Client: I have a 94-residue minibinder designed against the FAD assembly factor SdhE from Alphaproteobacteria.

The target sequence is: MSSLKETPEARRKRLLWRASHRGMREMDLLLGGFARTHLDRLTGSELDELEAIIGLPDRELMGWILGDHPVPQLQATATLKALLSFRP

The starting design is: SAEAEATVVEADGNHLVIEVTLIDPDDEIASYDVFVLVEEDGKATSAEASGTESGPVEVELPVVPDLVTIYVEIKDEDGDQVGELLRAVIRLPQ

How does it sit?

Consultant: Its strands lie against a target helix. Binder F35, L37 and A44 cover the stretch around target A10 and K13, while F35, E48, Y71 and L85 surround target W17. Hydrogen bonds link binder E39 to target T7, E48 to H21, Y71 to E6 and R14, and Q81 to R18. All structures and binding changes here are computed, with nothing measured at the bench.

Client: What does E39Y+S46T+E73D do?

Consultant: This variant is a poorer predicted binder, with no reliable placement on the target. E39 hydrogen-bonds to target T7, including its backbone, and a bulky tyrosine may not reproduce that. S46 and E73 only graze the target, but their mutations could contribute too.

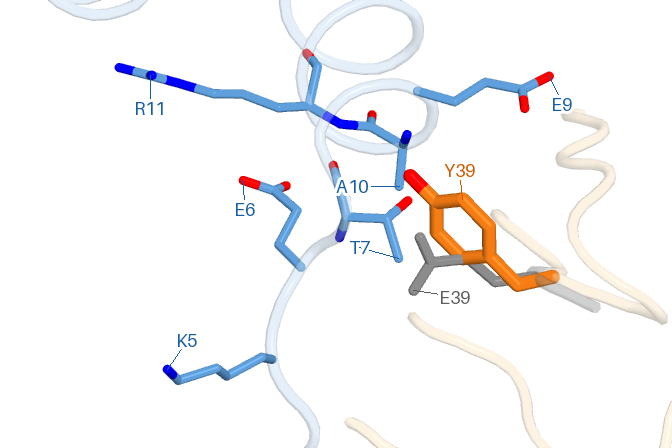
E39Y overlaid on the earlier pose near target T7 and A10, with the old side chain gray, the new orange and target residues blue. Throughout, dashed lines are the polar contacts of just the one model drawn; the text follows the consensus of the predictions, so the two can differ.

Client: And D33S alone?

Consultant: Predicted affinity is essentially unchanged. The aspartate brushes target W17 and H21, and serine brushes only W17, so little seems at stake. We keep the starting design.

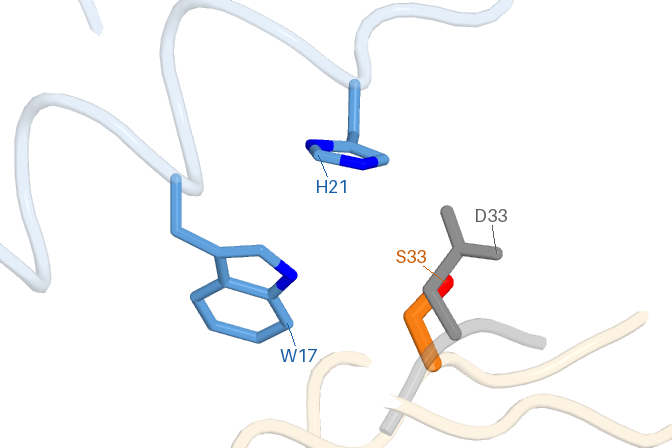
D33S beside target W17 and H21.

Client: What about F35Y+L67G?

Consultant: It is far inferior by the score, and its pose is uncertain. F35 rests against target K13 and W17, where an added hydroxyl may be hard to accommodate. Glycine could also loosen the binder strand at 67, so the cause is ambiguous.

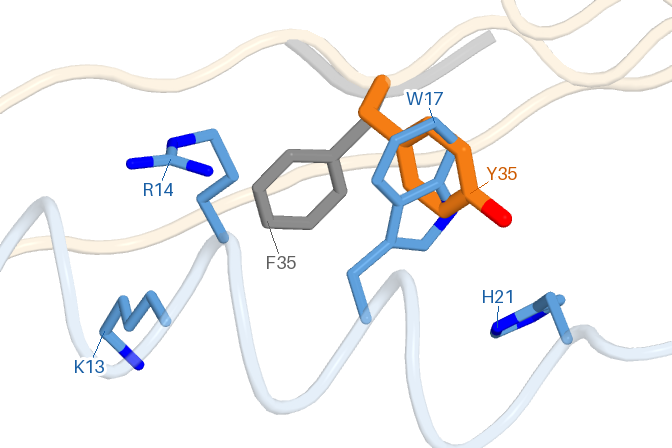
F35Y overlaid on the earlier pose near target K13, R14 and W17.

Client: How does E48R fare?

Consultant: It is predicted to destabilize the complex greatly, leaving no dependable pose. E48 lies against target W17 and hydrogen-bonds to H21. Arginine probably disrupts that pairing while bringing positive charge toward an already basic helix.

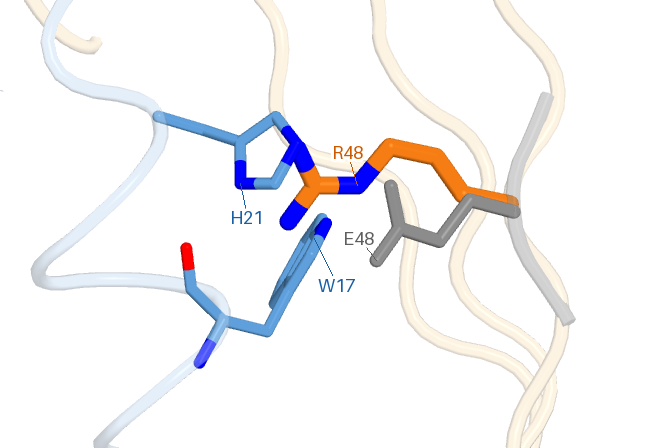
E48R overlaid on the earlier pose beside target W17 and H21.

Client: And A44R?

Consultant: Predicted affinity is much lower, and the binder finds no convincing position. A44 nestles against target E9, A10 and K13. Arginine could in principle pair with E9, but is probably too large for this spot.

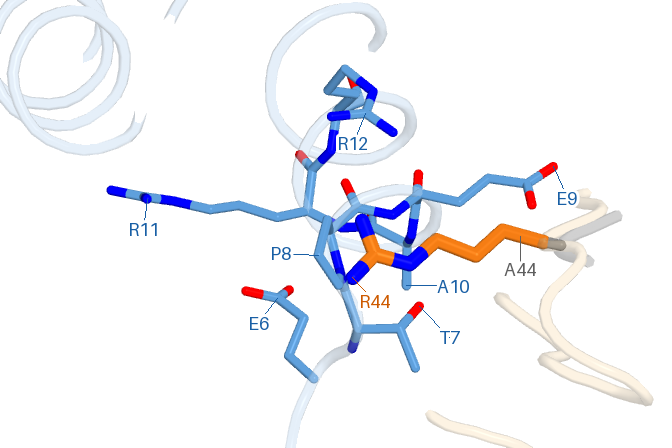
A44R overlaid on the earlier pose near target E9 and A10.

Client: What happens with L67I?

Consultant: It is about level by the score and is not adopted. Leucine only skims target L4 and isoleucine makes no lasting contact, suggesting that this touch matters little.

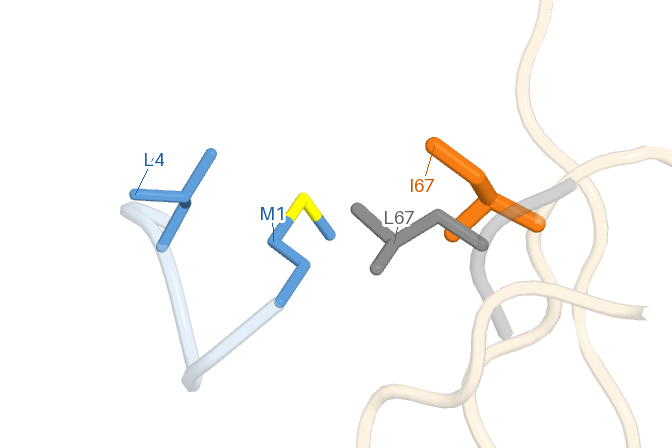
L67I near target M1 and L4.

Client: What of V34A+E39G+R91V?

Consultant: That gives a much poorer predicted binder, with no trustworthy pose. Glycine removes the side chain that bonds to target T7. V34 and R91 have little or no target contact, though changing them might disturb the binder's fold.

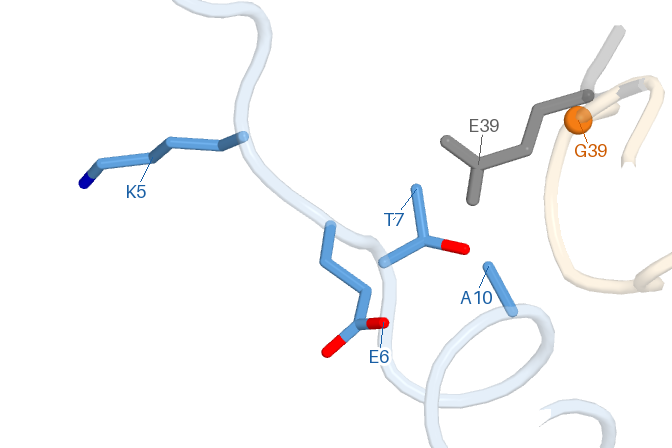
E39G overlaid on the earlier pose near target T7 and A10.

Client: How about A44S+L67E?

Consultant: Predicted affinity is higher, and this becomes the working design. Serine stays small but trades alanine's packing for a hydrogen bond to target E9. E67 rests against target S2, while binder L85 gains contact with target R14, and binder R87 with target E6. The new bond may help, but neither mutation is tested alone.

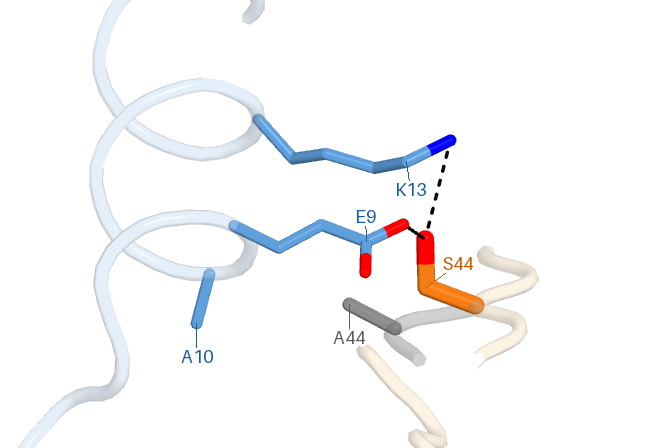
A44S beside target E9, A10 and K13.

Client: What does F35M do on that background?

Consultant: It is predicted to stabilize the complex and is carried forward. Methionine touches target K13 and W17 just as phenylalanine does, but its flexibility may allow a closer fit. Elsewhere, binder S44 settles against target E9, and binder K75 gains a hydrogen bond to the backbone of target H21.

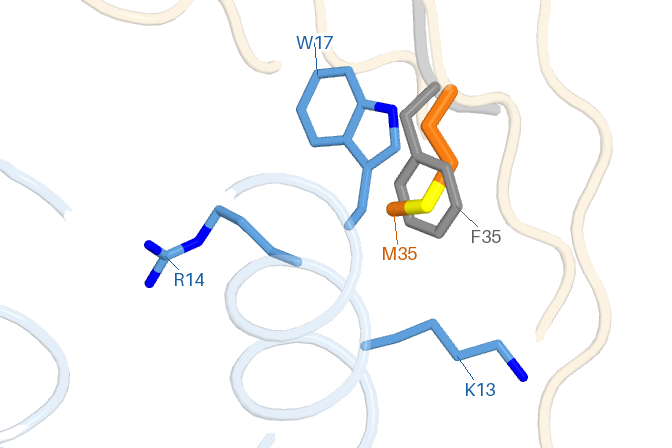
F35M beside target K13, R14 and W17.

Client: And M35I+Y71F?

Consultant: The pair is far inferior by the score, with no credible pose. Phenylalanine lacks the hydroxyl through which Y71 bonds to target E6, and branched isoleucine may fit poorly against target K13 and W17. Either could be responsible.

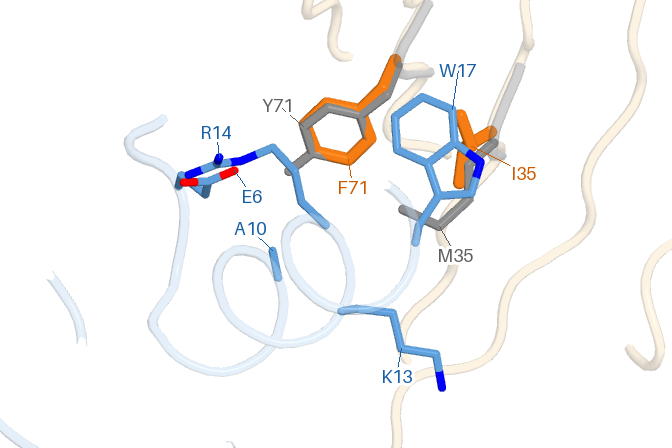
Y71F and M35I overlaid on the earlier pose near target E6, K13, R14 and W17.

Client: What about D80E+L85E?

Consultant: Predicted binding hardly moves, so the working design stays. E80 keeps the aspartate's contact with target P57 and its bond to the D58 backbone. E85 forms salt bridges with target R14 and R18 but gives up leucine's packing on W17, and these changes may cancel.

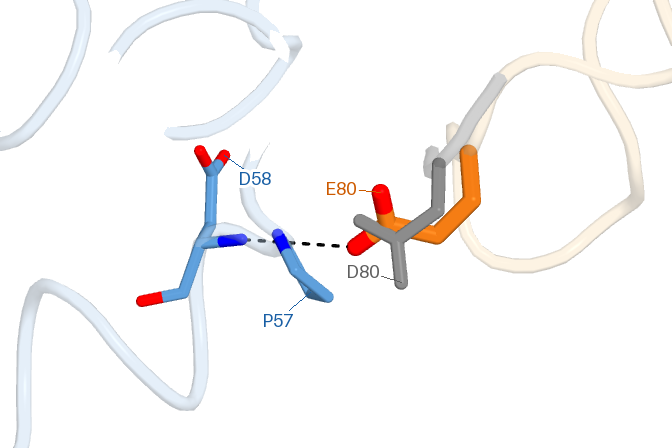
D80E beside target P57 and D58.

Client: How does D33S+E48Y+L85M compare?

Consultant: It is a better predicted binder and becomes the working design. S33 adds a hydrogen bond to target W17. Y48 replaces glutamate's bond to target H21 with packing against both H21 and W17, which suits an aromatic ring. M85 extends leucine's coverage of target R14 and W17 to R18. Binder S44 gains bonds to target K13, while binder D80 loses its bond to target D58. D33S was neutral earlier, but the credit here cannot be divided.

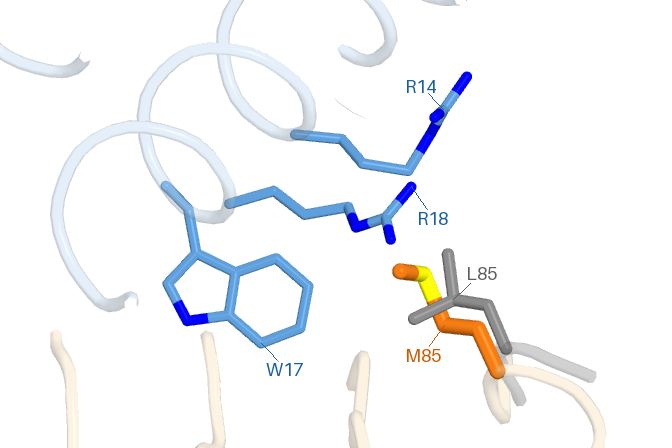
L85M beside target R14, W17 and R18.

Client: What comes of A2P+Y48F+K75Y?

Consultant: Predicted affinity is far lower. F48 still lies against target W17 and H21, and binder position 2 stays away from the interface. Y75, however, loses lysine's bond to the H21 backbone. Binder E73 gains contact with target R18, but D80, Q81 and M85 let go of target P57, R18 and W17, respectively. K75Y is a plausible culprit, though it is not isolated.

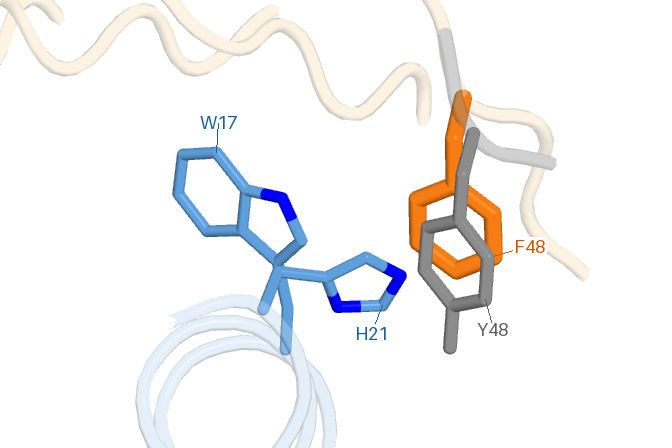
Y48F beside target W17 and H21.

Client: And Y71Q by itself?

Consultant: It is predicted to destabilize the complex severely, with no settled pose. Y71 bonds to target E6 while lying against R14 and W17. Glutamine can hydrogen-bond too, but presumably lacks the reach and flat surface to do both jobs.

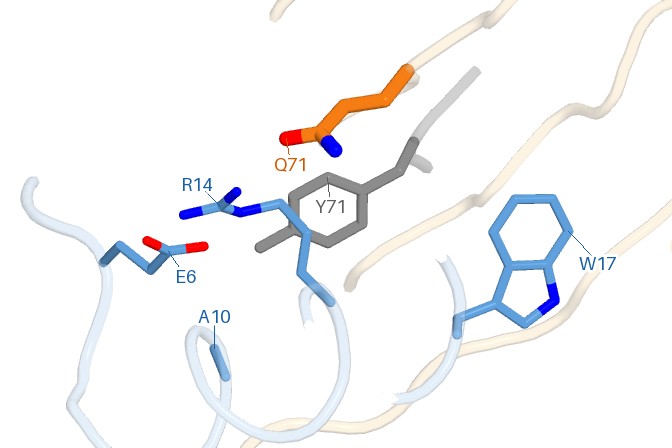
Y71Q overlaid on the earlier pose near target E6, R14 and W17.

Client: What about Y71I+G79S?

Consultant: This is a much poorer predicted binder, again without a reliable pose. Isoleucine is hydrophobic but offers neither ring nor hydroxyl. G79S alters a binder loop that brushes target R22, so it may share the blame.

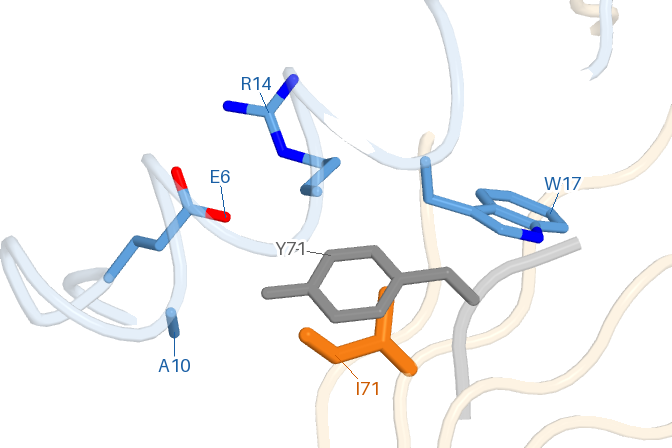
Y71I overlaid on the earlier pose near target E6, R14 and W17.

Client: And S50E+M85L?

Consultant: The variant is roughly equal by the score and is not kept. Position 50 makes no lasting target contact either way. Leucine retains target R14 and W17 but loses R18, while binder E67 picks up a hydrogen bond and packing with target S2. Methionine therefore seems dispensable at 85.

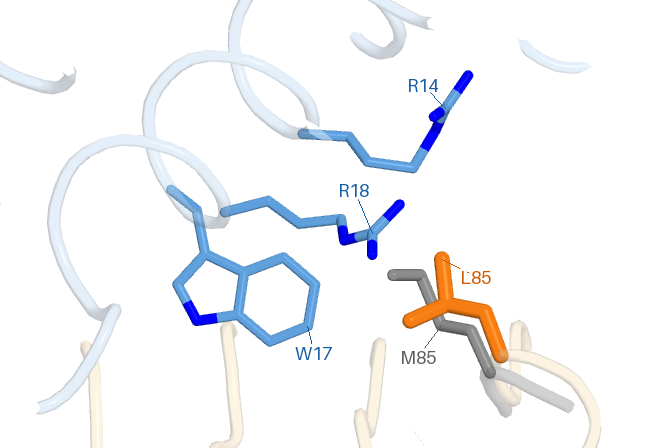
M85L beside target R14, W17 and R18.

Client: Which design comes out best overall?

Consultant: The one carrying D33S+F35M+A44S+E48Y+L67E+L85M. It is a far better predicted binder than the start, and its interface is modelled with confidence.

Its sequence is: SAEAEATVVEADGNHLVIEVTLIDPDDEIASYSVMVLVEEDGKSTSAYASGTESGPVEVELPVVPDEVTIYVEIKDEDGDQVGEMLRAVIRLPQ

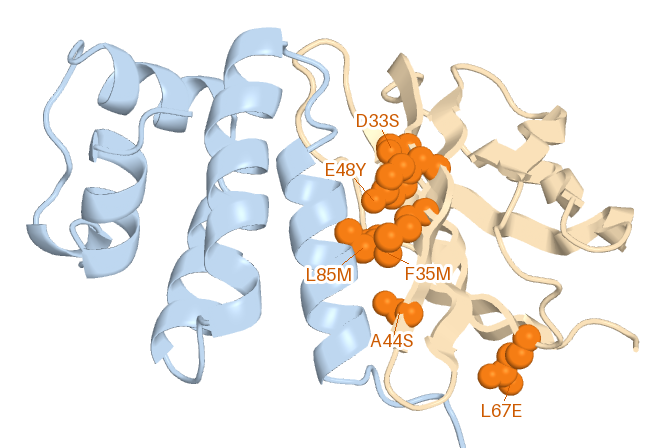
The final complex, with the target pale blue, the binder pale orange and side chains that differ from the start as orange spheres.

Client: So what does this target want from a binder?

Consultant: The predictions favor close coverage of target W17 and its neighbors. At binder 71 they favor tyrosine, which lies against R14 and W17 and bonds to E6. They prefer flexible methionine over phenylalanine at 35 and a small residue at 44, with serine able to bond to target E9 and K13. Position 48 suits glutamate or tyrosine facing target W17 and H21. Glutamate at 39, bonding to target T7, and lysine at 75, bonding to the H21 backbone, look worth keeping, although both were changed only in combinations.

Binder positions 33, 80 and 85 appear more forgiving, with 85 accepting either a hydrophobic chain or an acid that pairs with the target's arginines. The predictions argue most clearly against arginine at 44 or 48 and against replacing Y71.